# Minibinder design against toxin Doc

The target is Doc, the toxin of a bacterial toxin–antitoxin pair, here from the Terrabacteria group. The site is a largely helical surface with hydrophobic side chains among charged and polar ones.

Target sequence: MIYYPDLDITLKIYRKVINETGGSYGIRDLGLLEAALARPRATFDGNDLYPTLFAKAAVLAESIAKNHPFIDGNKRMAVVLASIFLERNGYRCSAMQKEWVKFGVELAESKLDLNKIIQWFHLHCQPL

Starting binder, 68 residues: FKFDDDDDKDDLNERIKESKKAFQKFLKELVKELKSKGFSDKEIKKVVKAAYSMFLAMVGLMIARVNL

Predicted starting complex, target first:
Amino acid sequence: MIYYPDLDITLKIYRKVINETGGSYGIRDLGLLEAALARPRATFDGNDLYPTLFAKAAVLAESIAKNHPFIDGNKRMAVVLASIFLERNGYRCSAMQKEWVKFGVELAESKLDLNKIIQWFHLHCQPL
Amino acid sequence: FKFDDDDDKDDLNERIKESKKAFQKFLKELVKELKSKGFSDKEIKKVVKAAYSMFLAMVGLMIARVNL
């Protein structure tokens, strides 16, 4: 059974992240946040649209980073929530500081398509 | 002497402090390298902003791992 973060857990994580790392707490668009949380479970004709854990993590990160459901901390939450999703599903995400920074810069500049996000998590997240 | 569940929070705070120190050193080296390669101050500021944002995401992940 795949673990999926719900809205309640997501907002608890978000409050902790903002409280500890700074910024303004707030939800800019609840509908976009709920859509981002639902996207990993999306199906077409009864089949998972995103069938791997890495694809699911990537669409979660992409949706938050691109659609900005929060007032502040969208890129932080994109990375944190996708990483926690993988870790609650049997992976450990770790990378050198250089690799995290490169990923963050590319994500902020919208230079990453979905496949590149999938590859990044696949490269840097290993089975427990 | 024994502490309650807060032992993990004390370790977390020390790890965050160490990570901040390492990140500040990394950032200084990154800025020096970008200047030597001829990047403008404006380009360097953009990279530094993104680097700092990702450092904060890494701190957020450390916090989430301990508290969730």

All structures and binding outcomes here are computed, and none has been measured.

The starting binder has two helices. The second makes most of the contacts, reaching target residues such as Val79, Ile84 and Trp100, while the first lies against the target's Gln97, Lys98 and Val101. Each mutant is made from the running best and compared with it, and all substitutions are in the binder.

1. D11E leaves predicted binding about the same. Neither acidic side chain keeps in contact with the target from this first-helix position, and the starting design remains the running best.

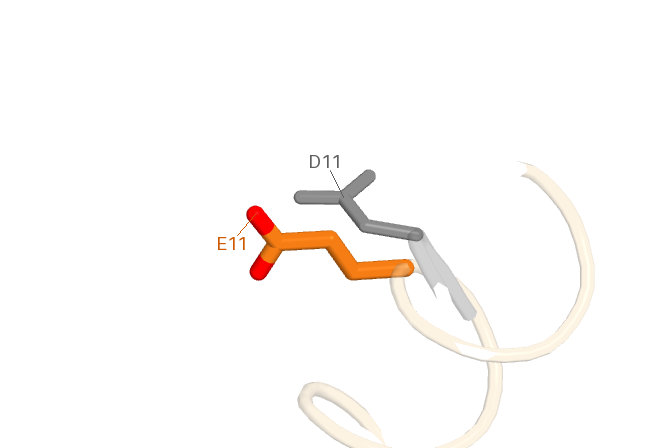
D11E, with no target residue near enough to draw; close-ups show the old side chain in gray, the new in orange and target residues in blue. The close-ups each come from a single predicted structure, whose polar contacts are dashed; the text counts only contacts that most of the models share.

2. L61F is predicted to weaken binding. Leu61 rests against the target's Ser83 and Ile84, but with phenylalanine the binder cannot be placed reliably. The ring may be too bulky here, and the substitution is dropped.

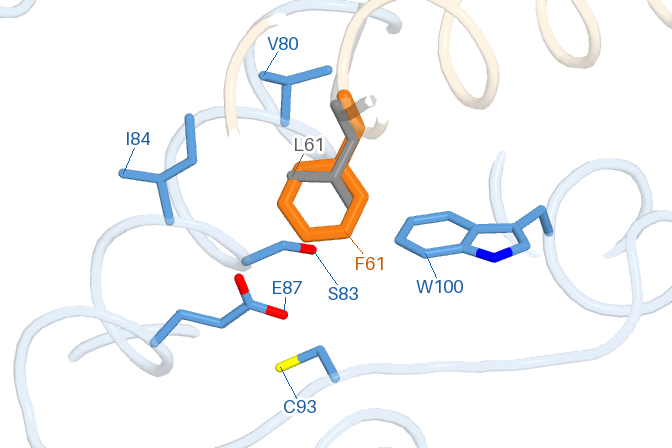
L61F with target Val80, Ser83, Ile84 and Trp100.

3. With M58Q, predicted affinity rises sharply. Met58 lies against the target's Gln97 and Trp100; glutamine keeps the tryptophan contact and hydrogen-bonds to Gln97, so an amide of similar length seems to suit this partly polar spot. The binder's first helix also gains contacts: Ile16 with target Glu20, Leu30 with target Val101, and a salt bridge from Glu33 to target Lys98. This mutant becomes the running best.

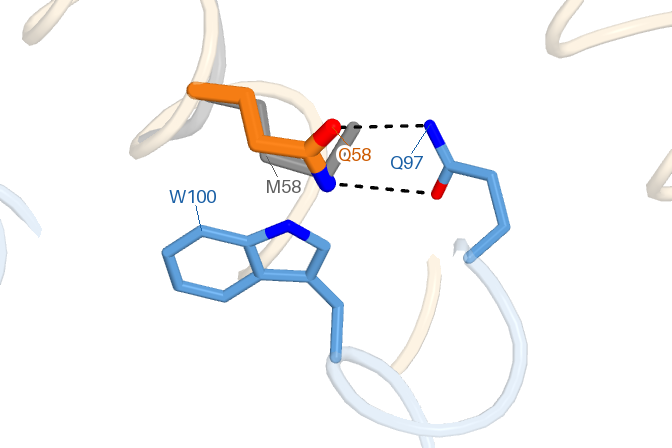
M58Q with target Gln97 and Trp100.

4. D4G makes little difference to predicted binding and is not kept. Neither residue engages the target consistently. The binder's Ile16 and Leu68 lose their contacts with target Glu20 and Arg88, respectively, at no evident cost.

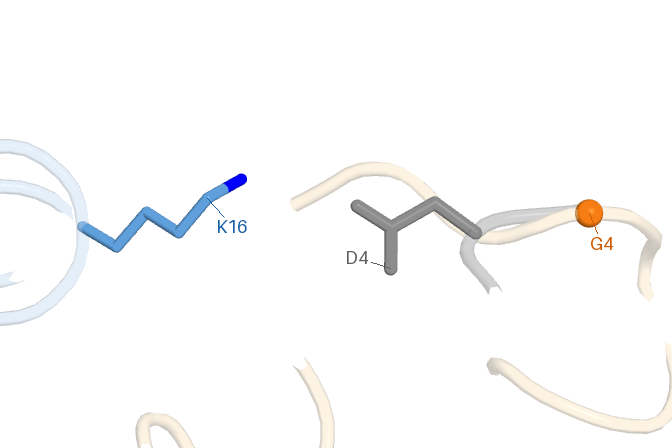
D4G with target Lys16.

5. The mutant with V47L, L56I and R65V is expected to be a much weaker binder, and has no dependable bound position. In the running best, Val47 grazes target Val101 and Val105, Leu56 meets target Thr21 and Arg76, and Arg65 forms a salt bridge with target Glu87 and a hydrogen bond to the target backbone at Cys93. Valine can make neither bond, a plausible cost, though the substitutions cannot be separated.

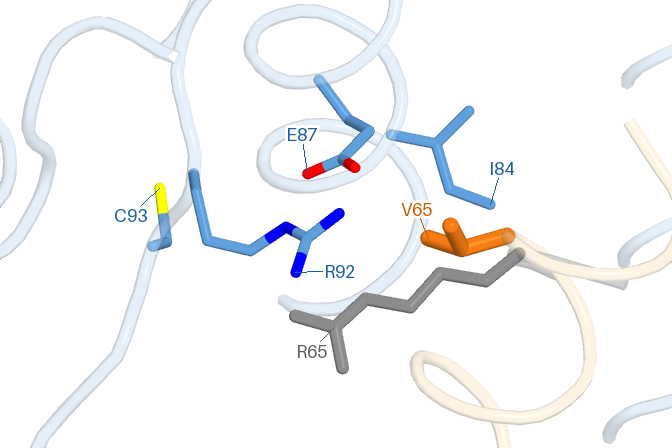
R65V with target Ile84, Glu87, Arg92 and Cys93.

6. F26Y, A57H and A64L together make the modelled interaction far weaker. All enlarge side chains that already touch the target: Phe26 at Gln97, Lys98 and Val101, Ala57 at Arg76 and Val79, and Ala64 at Ile13 and Ile84. Crowding is possible, but the complex is too uncertain to locate it.

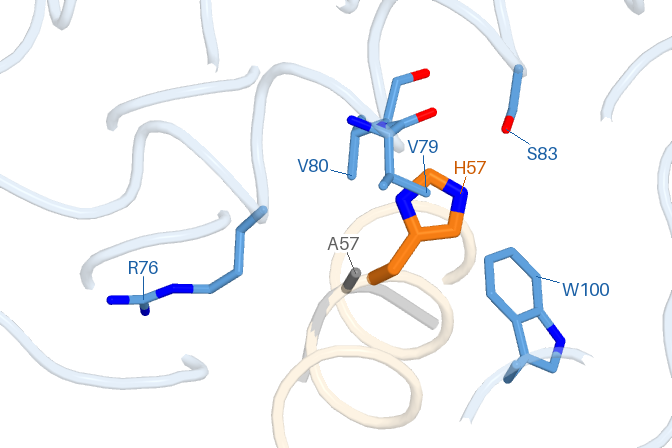
A57H, laid onto the earlier design's pose, with target Arg76, Val79 and Val80.

7. With F23L, F26L and A64L, predicted affinity falls steeply. Leu23 gains a backbone hydrogen bond with target Gln97, but Leu26 no longer reaches that residue, and Leu64 meets target Lys16 instead of Ile13 and Ile84. The first-helix contacts gained with M58Q disappear, suggesting that the binder sits differently.

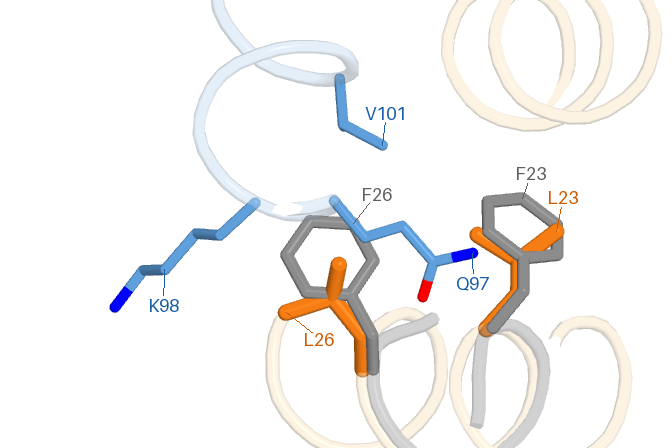
F26L and F23L, with the old binder laid onto the new pose, beside target Gln97, Lys98 and Val101.

8. For L61E, I63F and N67M, predicted binding is much weaker. Glu61 loses the contact with target Ile84 and brings a negative charge near target Glu87, which may repel it. Phe63 keeps target Lys16 and Glu20 as neighbors, and Met67 extends from Lys16 to target Lys12 and Ile13. The binder's Gln58 also loses its hydrogen bond.

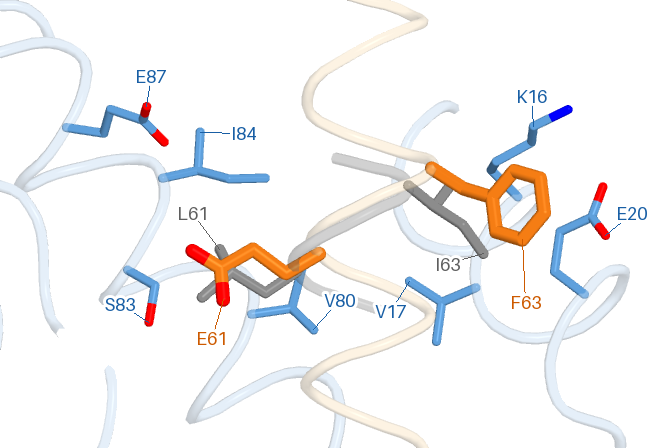
L61E and I63F with target Lys16, Glu20, Ser83, Ile84 and Glu87.

9. K2V, A50S and R65V are together predicted to weaken binding greatly. Position 2 stays clear of the target, while Ser50 keeps alanine's contact with target Val105 but not Gly104. Val65 still touches target Glu87, but without arginine's salt bridge or its hydrogen bond to target Cys93. Either interface substitution could contribute.

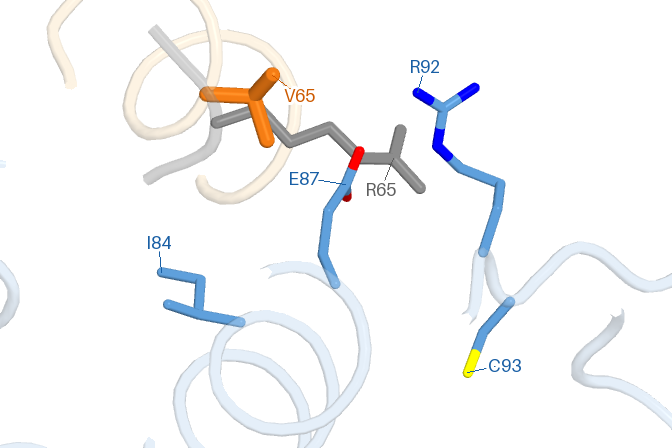
R65V with target Ile84, Glu87, Arg92 and Cys93.

10. The modelled interaction gets far weaker with N13M, I16K and G60S, even though the binder's new Lys16 forms a salt bridge with target Glu20. Met13 loses asparagine's faint contact with that glutamate. Ser60 presses against target Val17, where glycine only skimmed Val17, Thr21 and Val80. It may prop the helix away, since the binder's Leu56 and Ile63 each lose a contact.

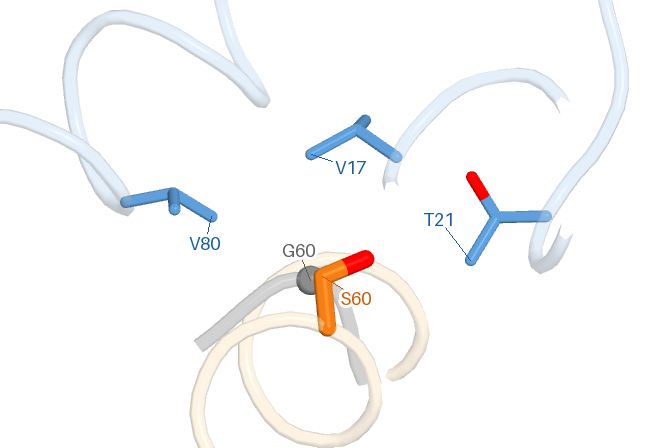
G60S with target Val17, Thr21 and Val80.

11. Q58W is expected to give a far weaker binder. The glutamine that hydrogen-bonds to target Gln97 and lies against Trp100 becomes a large indole, and no reliable complex emerges. Both the added bulk and the missing amide probably matter.

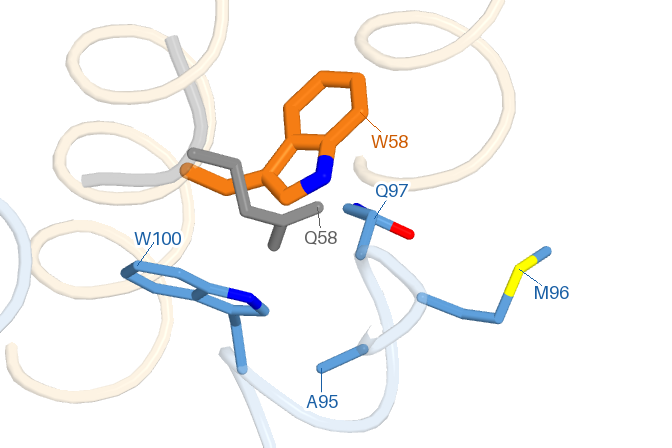
Q58W with target Ala95, Met96, Gln97 and Trp100.

12. Predicted affinity falls a long way with F26N, A57E and R65Q, and the binder's placement is uncertain. The mutant removes the ring over target Val101, puts a larger, charged side chain by target Val79 and Arg76, and gives up the charge that pairs with target Glu87. Any of these could be responsible.

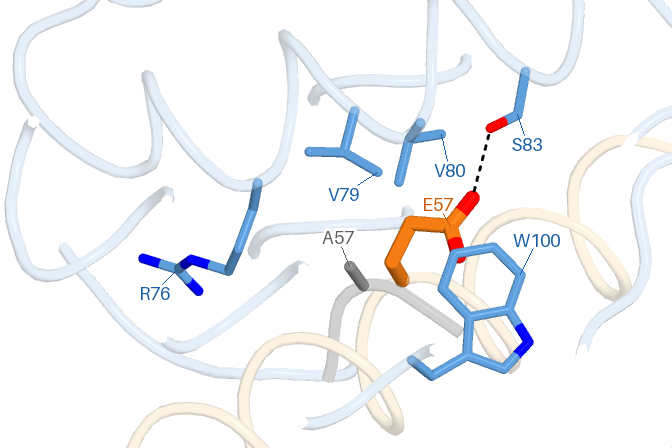
A57E with target Arg76, Val79, Val80 and Trp100.

13. With A50R, A57V and V59M, predicted binding is far weaker. Ala50 sits against target Gly104 and Val105, Ala57 against Arg76 and Val79, and Val59 against Thr21. The larger replacements may obstruct the second helix, though there is no trustworthy bound model to confirm it.

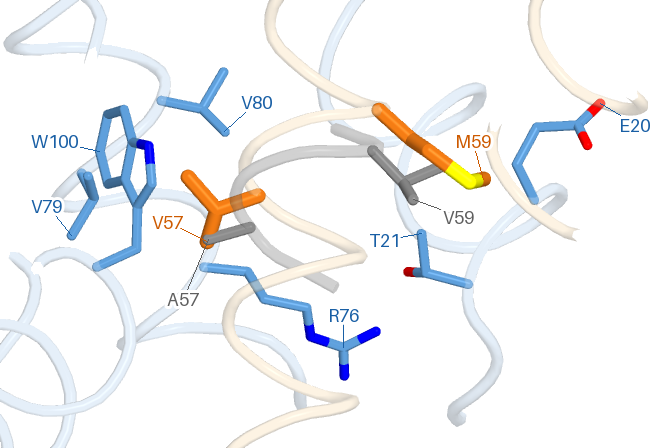
A57V and V59M with target Thr21, Arg76 and Val79.

14. The combination of M54Q, Q58N and L68F is predicted to weaken binding substantially. Gln54 loses methionine's hydrophobic contact with target Val79. Asn58 still touches target Trp100 but makes no hydrogen bond to Gln97, perhaps because it is too short. Phe68 trades contact with target Ile84 for Lys12 and Lys16, and gains a backbone hydrogen bond with Arg88.

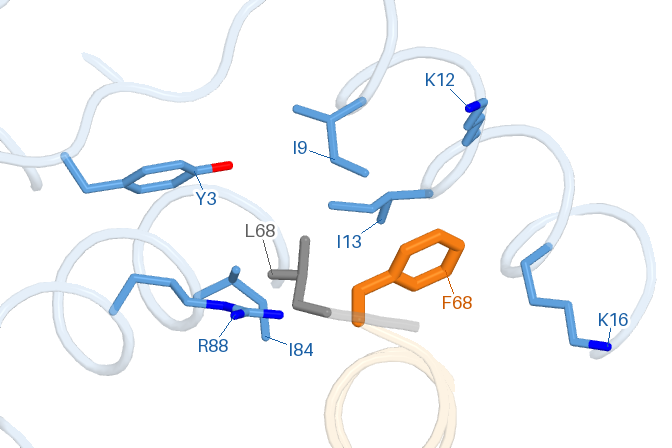
L68F with target Ile9, Lys12, Ile13, Lys16, Ile84 and Arg88.

15. F23S makes the modelled interaction much weaker. Phe23 only brushes target Gln97, so losing that contact hardly explains the result. The binder's Leu30, Glu33 and Ala50 also lose contacts, hinting that the ring helps hold the helices in position.

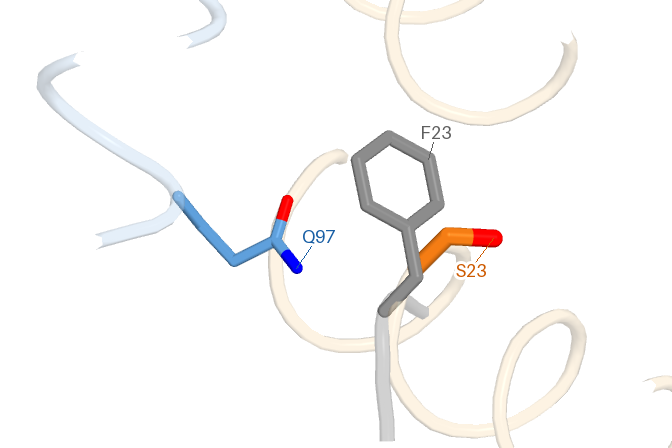
F23S with target Gln97.

16. With A22N, L56K and L61I, predicted binding is stronger. Position 22 stays off the interface. Lys56 keeps leucine's contacts with target Thr21 and Arg76 and adds a hydrogen bond to the Thr21 backbone. Ile61 retains target Ser83 and exchanges Ile84 for Val80 and Trp100, hydrophobic neighbors suited to a branched aliphatic side chain. The binder's Lys20 gains a salt bridge with target Glu20, while Arg65 loses its hydrogen bond to target Cys93. No substitution can be credited alone, and all three pass into the new running best.

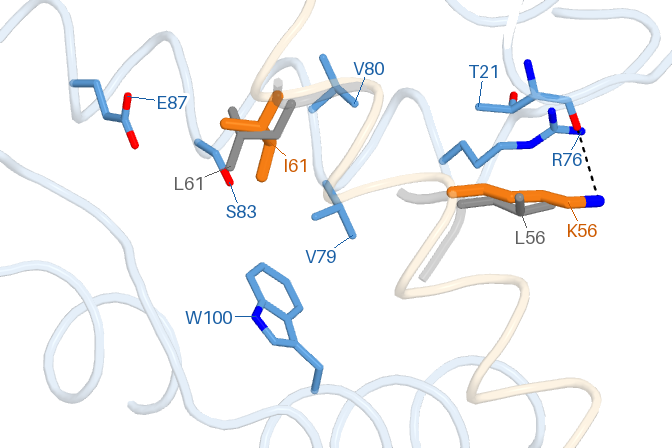
L61I and L56K with target Thr21, Arg76, Val80, Ser83 and Trp100.

17. N13R leaves predicted affinity essentially level. Neither asparagine nor arginine makes a lasting target contact, so the added charge appears to find no partner. The running best stands.

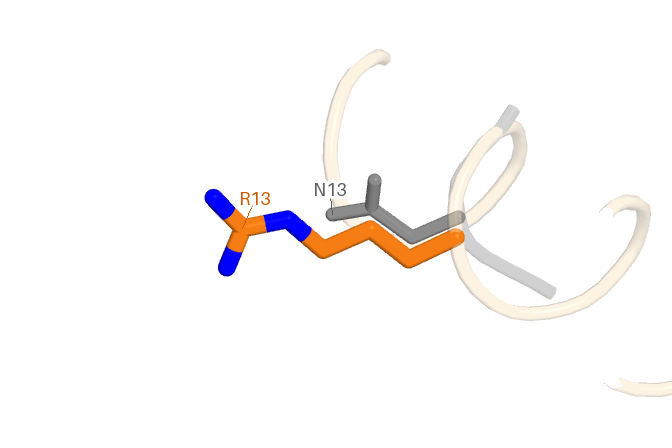
N13R, with no target residue near enough to draw.

18. The A50I mutant is expected to be a weaker binder and is not kept. Isoleucine touches target Gly104 and Val105 as alanine does, but the binder loses salt bridges from Lys20 to target Glu20 and from Lys46 to target Glu109, along with the contact of Leu30 with target Val101. The extra bulk may wedge the surfaces apart.

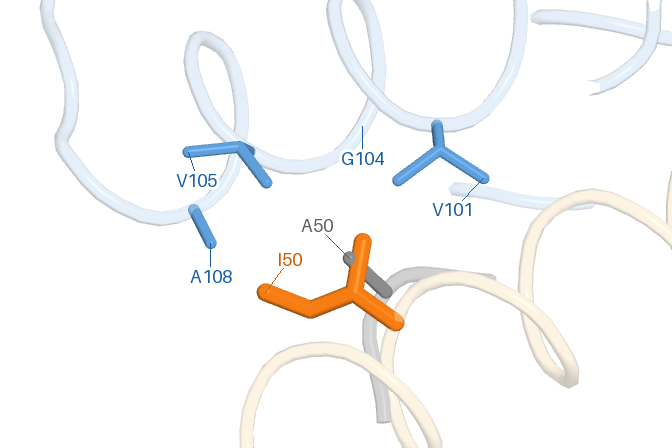
A50I with target Val101, Gly104, Val105 and Ala108.

The overall best is mutant 16, carrying A22N, L56K, M58Q and L61I. Its interface is modelled with confidence, and its predicted binding is far stronger than that of the starting design.

Final binder: FKFDDDDDKDDLNERIKESKKNFQKFLKELVKELKSKGFSDKEIKKVVKAAYSMFKAQVGIMIARVNL

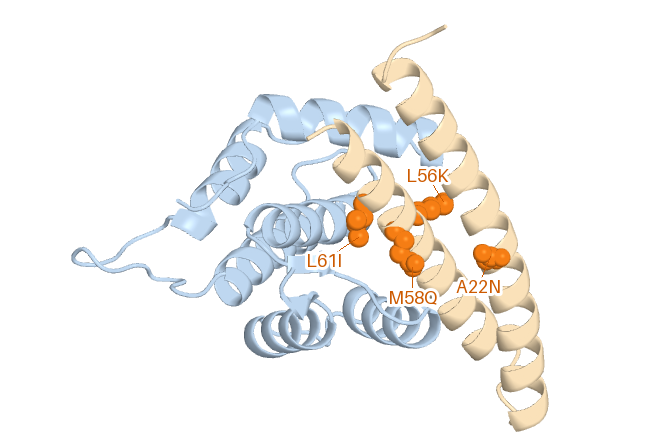
The final complex, with the target pale blue, the binder pale orange and side chains that differ from the start as orange spheres.

Against Doc, the predictions favor a closely seated helix with small residues where it approaches the target: alanine at binder position 50 and, less certainly, Ala57, Gly60 and Ala64, which change only in combinations. The clearest preference is glutamine at 58, bonding to target Gln97 beside Trp100. The favored design covers target Val79, Val80 and Trp100 with Met54 and Ile61, covers Val101 with Phe26 and Leu30, and keeps Phe23 as a likely support.

Around this core, it places binder Lys56 at the backbone of target Thr21 and pairs binder Lys20, Glu33, Lys46 and Arg65 with target Glu20, Lys98, Glu109 and Glu87, respectively. The predictions argue against large rings at binder positions 58 and 61, added bulk at 50, serine at 23 and, more tentatively, an acid near target Glu87 or the loss of binder Arg65.